# Side-chain replacements in a minibinder against a Massilia head-tail connector protein

The target is a head-tail connector protein from Massilia.

Target sequence: MTTRLIAPPVGMAVSLSAARTAARLNGSDFDAELEIDILAITEDAEFEMQRAIITRSYLATLDRFEQRIRLAPSPLQSVTSIRYLDSDGVERTVPKEDYFVNSVATPGWVEPAIGKQWPAALLRTGAVNVEFISGYGANDGSTPAPIKKYLLAKIKEAYAPAGTATSPHLVRLLDPFKVYS

Starting minibinder: GEEEIERIRITLKILRMIIKMILAMREYLYSKDDFSDEDEKIIDILQPQKRYAAKEHRKYRRELIRAKQQ

Modelled complex:
Amino acid sequence: MTTRLIAPPVGMAVSLSAARTAARLNGSDFDAELEIDILAITEDAEFEMQRAIITRSYLATLDRFEQRIRLAPSPLQSVTSIRYLDSDGVERTVPKEDYFVNSVATPGWVEPAIGKQWPAALLRTGAVNVEFISGYGANDGSTPAPIKKYLLAKIKEAYAPAGTATSPHLVRLLDPFKVYS
Amino acid sequence: GEEEIERIRITLKILRMIIKMILAMREYLYSKDDFSDEDEKIIDILQPQKRYAAKEHRKYRRELIRAKQQ
């Protein structure tokens, strides 16, 4: 199974205003620098957690249906569509009522609804395509408070005076969100 | 002086471009239909490069703040 980003996130995980406050910056003179720090710190947190913070769209491509299709990164918001090539090579869409989405699990997953089965698909590379959405929401207001606290603490640390001690324990704020395999 | 500040600003701009290019390259590689083990190796090389550029960006940003306060 190959999963790829097909629609990138638009918003930021913390607001520029909150980041300025954490950095102890007045005004916008360092906004270009601060935006890069937010981007880099957010990306590192996403890798640490194996999670998408700001909402984005993915396409998972499989060679055949599996009984339960696990969809990463977490958290799964929704499944937009499940498309497949039938045995005649014609593209079909699985009706939404024919599958069940578990968006609470980590990672989320999809399986046939009660009394349903996955349709017969052509046995070939990339025959099944699942379009899905992951993330906590579209903007910083949706970022969970412990993640937001971590990001702002890392920004504060990045803007602290030279020689200020860094805390190796800040990453523990992410522990409740880590996906262990 | 002013020449020092301008050199630091140019350096910061270059570092921002490098970081953005690495992130764009990773997004491209992940979005490929034919994503390969070689693409994953390239991503593994790019990760420490991005982190180094971010560290250097933080360093020069501190120098800019200090230079502007003199």
């Amino acid at each position: 199974m190959t999963t790829r980003l097909i629609a990138p996130p638009v918003g930021m995980a913390v607001s520029l205003s909150a980041a300025r406050t954490a950095a102890r910056l007045n005004g916008s003179d360092f906004d270009a620098e601060l935006e890069i720090d937010i981007l880099a710190i957010t990306e590192d947190a996403e890798f640490e957690m194996q999670r998408a913070i700001i909402t984005r769209s993915y396409l998972a491509t499989l060679d055949r249906f599996e009984q339960r299709i696990r969809l990463a990164p977490s958290p799964l918001q929704s499944v937009t569509s499940i498309r497949y090539l039938d045995s005649d090579g014609v593209e079909r869409t699985v009706p939404k009522e024919d599958y069940f989405v578990n968006s609470v699990a980590t990672p989320g997953w999809v399986e046939p609804a009660i009394g349903k089965q996955w349709p017969a698909a052509l046995l070939r590379t990339g025959a099944v395509n699942v379009e899905f959405i992951s993330g906590y929401g579209a903007n910083d207001g949706s970022t969970p408070a412990p993640i937001k606290k971590y990001l702002l603490a890392k920004i504060k640390e990045a803007y602290a005076p030279a020689g200020t001690a860094t805390s190796p324990h800040l990453v523990r704020l992410l522990d409740p969100f880590k996906v262990y395999s | 002086g002013e020449e020092e500040i301008e050199r630091i600003r140019i350096t910061l701009k270059i570092l921002r471009m490098i970081i953005k290019m690495i992130l764009a390259m990773r997004e491209y590689l992940y979005s490929k239909d034919d994503f390969s083990d070689e693409d994953e190796k390239i991503i593994d090389i790019l990760q420490p490069q991005k982190r180094y550029a971010a560290k250097e960006h933080r360093k020069y940003r501190r120098e800019l703040i200090r230079a502007k306060q003199q």

All structures and binding effects described here are predicted by computation, not measured in a laboratory.

## K50R and R62D

According to the prediction, the K50R/R62D mutant binds worse than the starting design, which remains the current lead. Before the change, Lys50 in the binder's second helix forms a salt bridge with target Glu43, and binder Arg62 grazes the target around Glu157 to Ala162. The mutant has no reliable pose. Arginine keeps the charge at 50, so the charge reversal near target Glu157 is the likelier culprit, though neither replacement is tested alone.

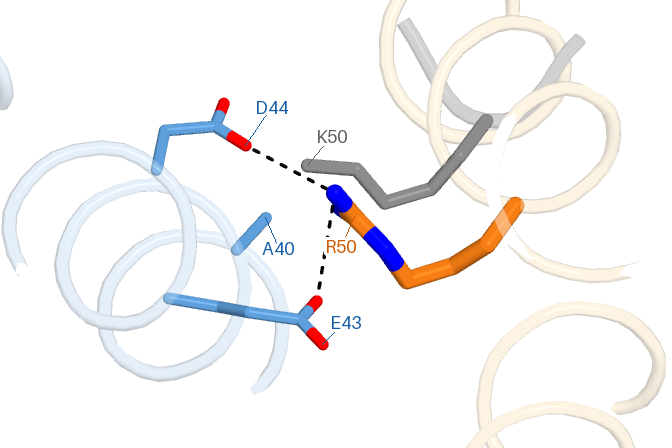
K50R beside target Ala40, Glu43 and Asp44, with the old side chain gray, the new one orange and target residues blue. In every panel, a dashed line is a polar contact in that particular model; the text counts only contacts that most of the models share.

## R26M and H57A

The R26M/H57A change badly hurts predicted binding and is dropped. In the lead, Arg26 on the binder's first helix pairs with target Glu43, while His57 on the second rests against target Glu33 and Ile36. Methionine cannot form a salt bridge, and alanine has little surface to pack with. Either loss could explain why no dependable pose emerges.

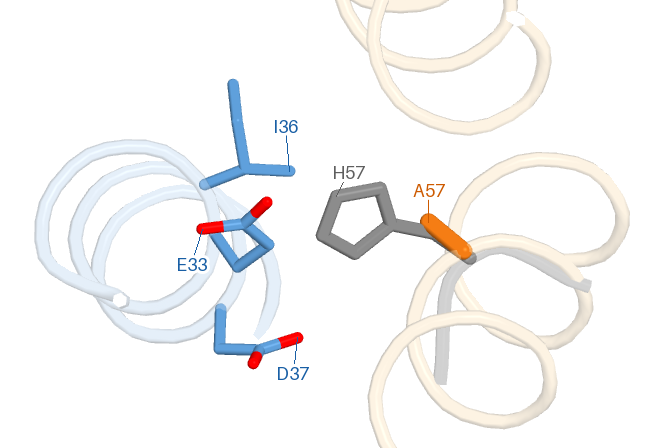
H57A near target Glu33, Ile36 and Asp37, with the mutant overlaid on the earlier pose.

## M25A and D33E

The M25A/D33E mutant should bind more tightly than the current lead, and takes its place. Binder position 25 lies in the first helix and 33 in the connecting loop. Neither touches the target consistently before or after, so the contacts do not explain the gain.

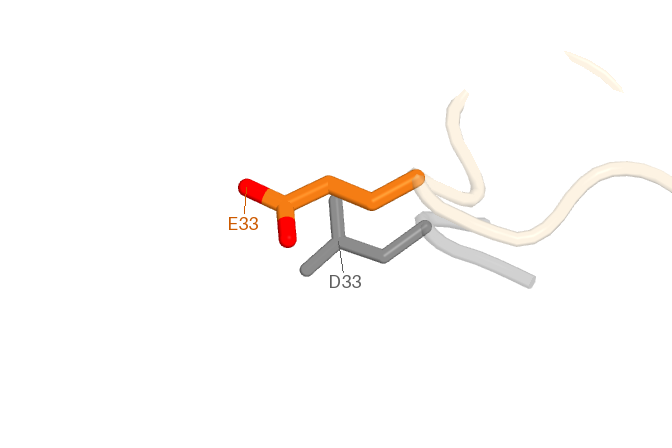
The binder's D33E, with the old binder overlaid on the new pose and no target residue near enough to draw.

## R58E and K68T

The prediction has R58E/K68T binding far worse than the current lead, with no trustworthy pose, so neither replacement is kept. In the lead's second helix, Arg58 brushes target Asp37, and Lys68 pairs with target Asp29 and leans on Phe30. Glutamate would bring like charges together, while threonine is short and uncharged. Both plausibly suit this acidic surface poorly.

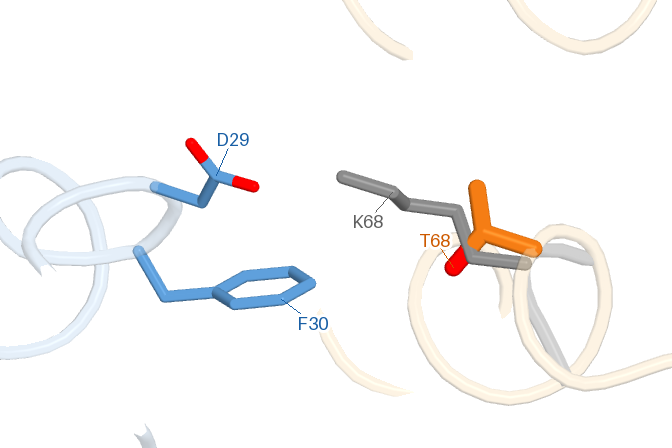
K68T near target Asp29 and Phe30, with the mutant overlaid on the earlier pose.

## K32I and R66L

The K32I/R66L change sharply weakens modelled binding and is discarded. Binder Lys32, in the loop, only skims target Arg4, and Arg66, in the second helix, only skims target Ala162. Such light contacts do not explain why the mutant lacks a credible pose, although removing positive charge may reduce attraction to the acidic site.

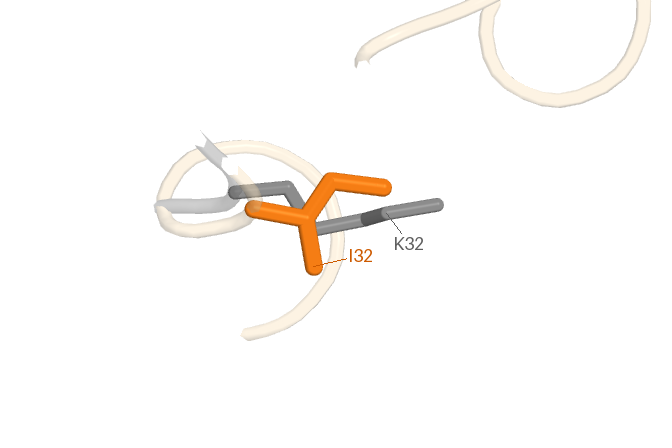
K32I overlaid on the earlier pose, with no target residue near enough to draw.

## R16K and H57A

The R16K/H57A mutant should bind much less tightly than the current lead, which stays. Arg16, in the binder's first helix, pairs with target Glu33 and lies against Ala32 and Ile36. Lysine keeps the charge but lacks arginine's broad, flat tip, and alanine again removes the ring that meets target Glu33 and Ile36. No convincing pose results. Both H57A mutants fare badly, which suggests that His57 matters without proving it.

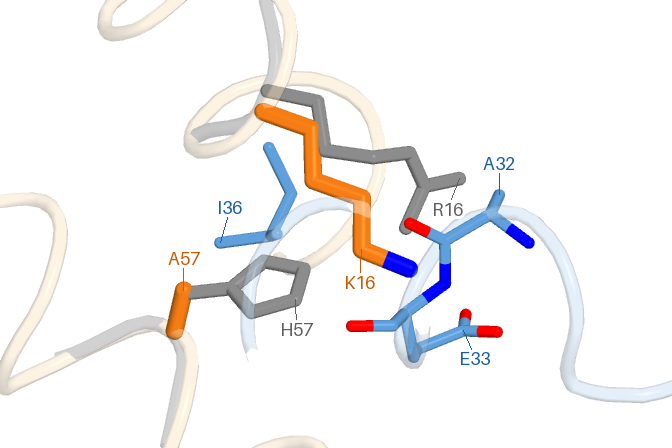
R16K and H57A near target Ala32, Glu33 and Ile36, with the mutant overlaid on the earlier pose.

## F35Y and E63L

According to the prediction, F35Y/E63L binds better and becomes the current lead. Tyr35 in the binder's loop lies against target Arg4, just as phenylalanine does. Position 63, in the second helix, has no stable target contact with either side chain. Shedding a negative charge may help, but no new contact accounts for the improvement.

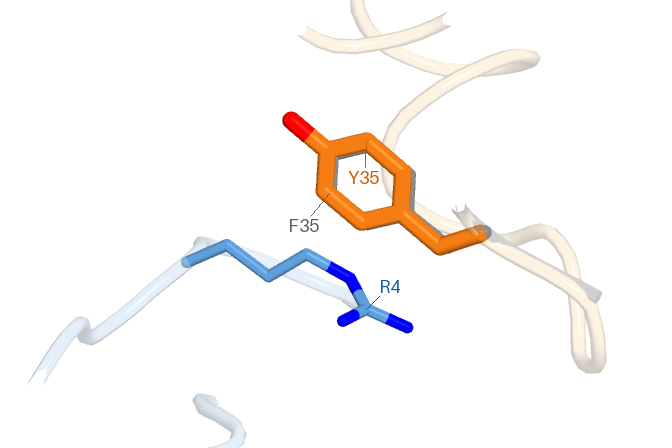
F35Y beside target Arg4.

## A54T and R58F

The A54T/R58F change helps predicted binding, and both replacements in the second helix are carried forward. Thr54 just reaches target Ala40, where alanine makes no lasting contact. Phe58 trades arginine's glancing contact with target Asp37 for packing against Ala158. Covering these small nonpolar residues probably helps, though the credit cannot be divided.

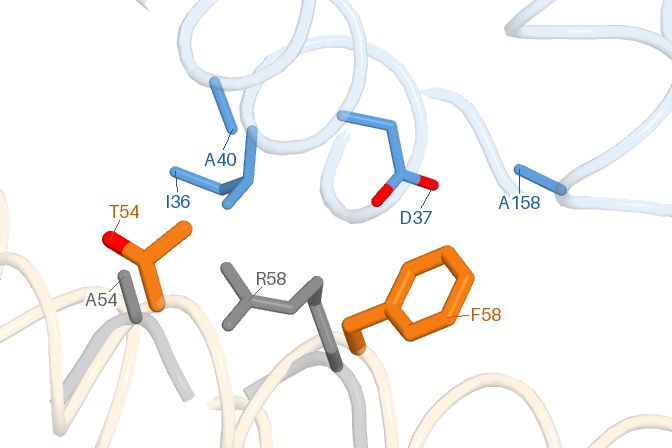
R58F and A54T near target Ile36, Asp37, Ala40 and Ala158.

## K50A and R51K

The K50A/R51K mutant should bind about as well as the current lead, which is retained. Binder Ala50 gives up the salt bridge to target Glu43. Next door, Lys51 forms one with target Asp44, where Arg51 has no consistent contact at this stage. The gain may offset the loss.

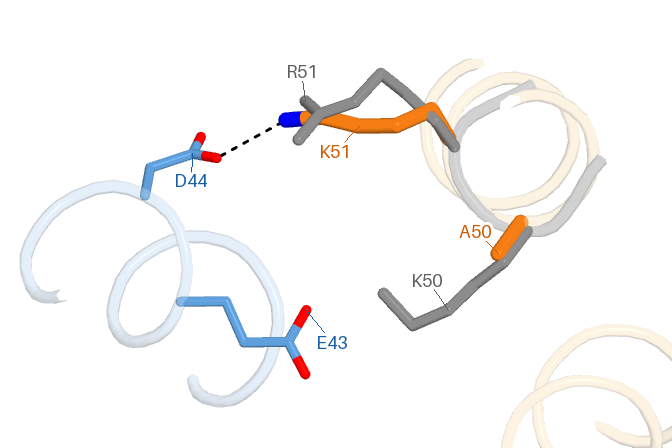
K50A and R51K beside target Glu43 and Asp44.

## L23F and K50R

The prediction has L23F/K50R binding better, making it the current lead. In the binder's first helix, Leu23 hardly reaches target Leu39, whereas the larger Phe23 sits against Leu39 and Ala40. Binder Arg50 keeps the salt bridge to target Glu43, extends it to Asp44 and lies across Ala40. This success with K50R adds to the suspicion that R62D caused the earlier setback.

The pose also shifts. Binder Arg16, Lys20 and Thr54 gain packing against target Glu33, Ile36 and Ala40, respectively, while binder Leu12, Arg16 and His57 lose it against Glu33, Ala32 and Ile36. The benefit may come from this whole rearrangement.

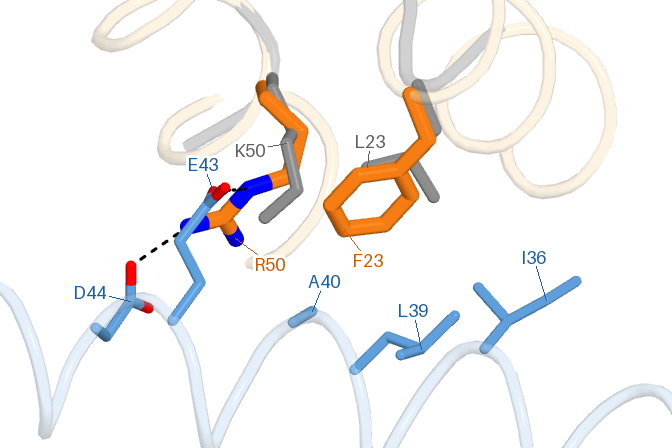
K50R and L23F near target Ile36, Leu39, Ala40, Glu43 and Asp44, with the old binder overlaid on the new pose.

## F23Y and R66K

The F23Y/R66K change greatly harms computed binding and is not kept. Binder Tyr23 still meets target Leu39 and adds a hydrogen bond to Glu43, but loses Ala40. Binder Lys66 rests on target Ala162 as arginine does. Elsewhere, binder His57 loses its hydrogen bond to target Glu33, and binder Arg62 lets go of Ala160. The new hydroxyl may disturb a close nonpolar fit, so an added hydrogen bond need not be a net gain.

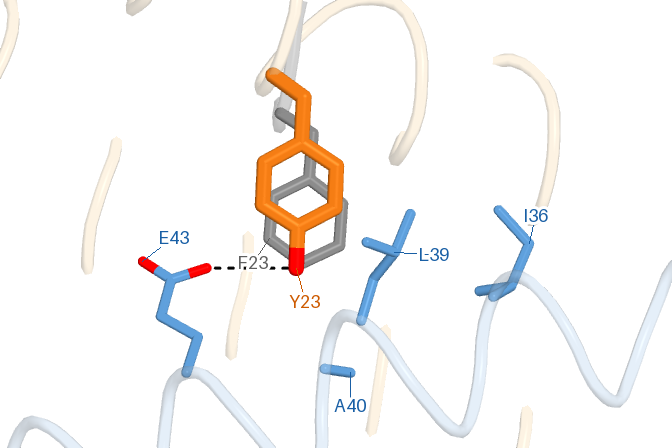
F23Y near target Ile36, Leu39, Ala40 and Glu43.

## L12I and D37E

The L12I/D37E mutant should bind far less tightly than the current lead and is set aside. Neither binder position, 12 in the first helix or 37 in the second, holds a target contact before or after, yet the pose moves. Binder Arg16, Phe23 and Tyr30 gain contacts with target Asp37, Ile36 and Ile6, while binder Ile19, Tyr35 and Arg51 lose theirs with Ile36, Arg4 and Asp44. The effect seems indirect, and its cause is unclear.

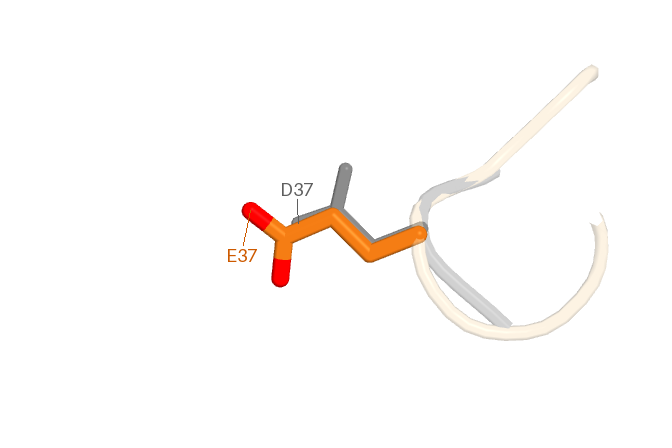
The binder's D37E, with the old binder overlaid on the new pose and no target residue near enough to draw.

## Y35H and F58W

According to the prediction, Y35H/F58W binds far worse, so the current lead stands. Binder His35 keeps the contact with target Arg4. Binder Phe58 by now nestles against target Asp37, Ile41 and Ala158; tryptophan retains Ile41 and Ala158 and hydrogen-bonds to Asp37. Binder Arg61 gains a bond to the target's Ala158 backbone, but binder Arg62 loses packing on Ala160 and bonds to Ala162 and Thr164. The bulkier ring may unsettle the grip on this target loop.

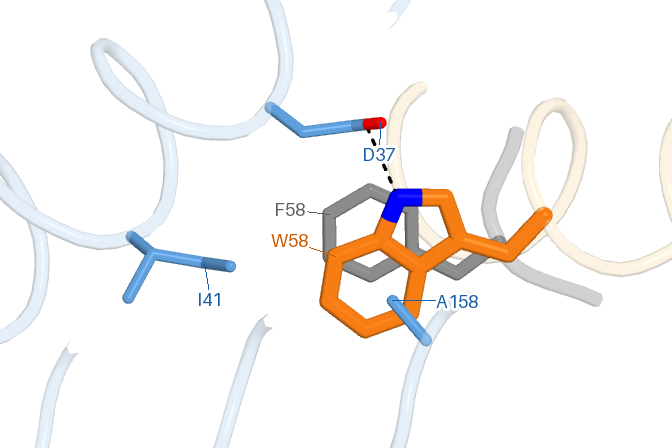
F58W beside target Asp37, Ile41 and Ala158.

## R16Y and S36D

The R16Y/S36D change is roughly neutral for predicted binding and is not adopted. Binder Tyr16 gives up the salt bridge to target Glu33 but lies against both Glu33 and Ile36, which binder Phe23 now also touches. Extra packing may compensate for the lost charge pair. Position 36 in the binder's loop has no steady contact either way.

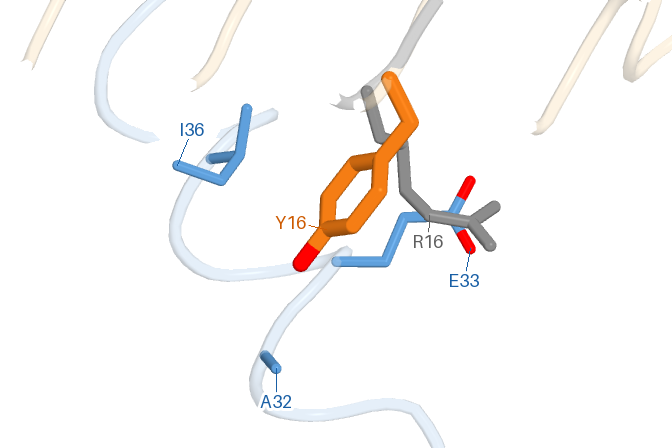
R16Y beside target Ala32, Glu33 and Ile36.

## F58Y and R62V

The F58Y/R62V mutant should bind much less tightly than the current lead and is dropped. Binder Tyr58 keeps only target Ala158, losing Asp37 and Ile41. Binder Arg62 lies along target Ala160 to Ala162, hydrogen-bonding to the backbone there and at Thr164. Short, nonpolar valine merely grazes Ala162. Binder His57 and Arg61 also lose polar bonds to target Glu33, and binder Leu63 loses Ala162. A few gains elsewhere apparently cannot make up for this.

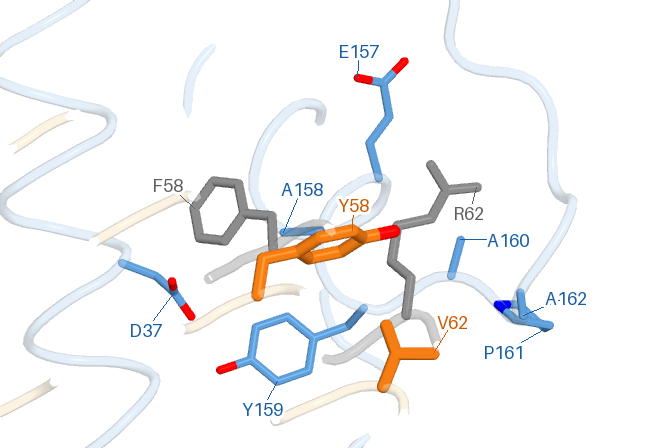
R62V and F58Y near target Asp37 and the stretch from Glu157 to Ala162.

## The final design and what the target favors

The best design is the lead reached with L23F/K50R, which also carries M25A, D33E, F35Y, A54T, R58F and E63L. It is predicted to bind far better than the starting design, with a confidently modelled interface.

Final minibinder: GEEEIERIRITLKILRMIIKMIFAAREYLYSKEDYSDEDEKIIDILQPQRRYATKEHFKYRRLLIRAKQQ

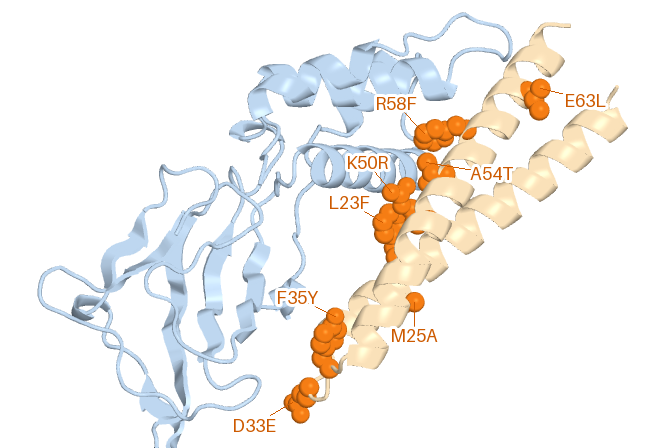
The final complex, with the target pale blue, the binder pale orange and side chains that differ from the start as orange spheres.

Because replacements come in pairs, preferences at single positions are inferences. The predictions favor positive side chains facing the target's acidic residues: binder Arg26, Arg50 and Arg51 at Glu43 and Asp44, and Arg61 at Glu33 and Asp37. Binder His57 and Arg16 also engage target Glu33, though tyrosine appears tolerated at 16.

The nonpolar patches favor phenylalanine at binder position 23, over target Leu39 and Ala40, and at 58, over Ile41 and Ala158. Binder Ile19 and Lys20 cover target Ile36, Thr54 meets Ala40, and Tyr30 and Tyr35 lie against Arg4. The target loop from Ala160 to Thr164 appears to want a long hydrogen-bond donor, supplied by binder Arg62.

The predictions argue against tyrosine at 23 or 58, tryptophan at 58, alanine at 57, short side chains at 62 and new negative charge facing the acidic surface. Even conservative replacements away from the interface call for caution, since they can shift the modelled pose.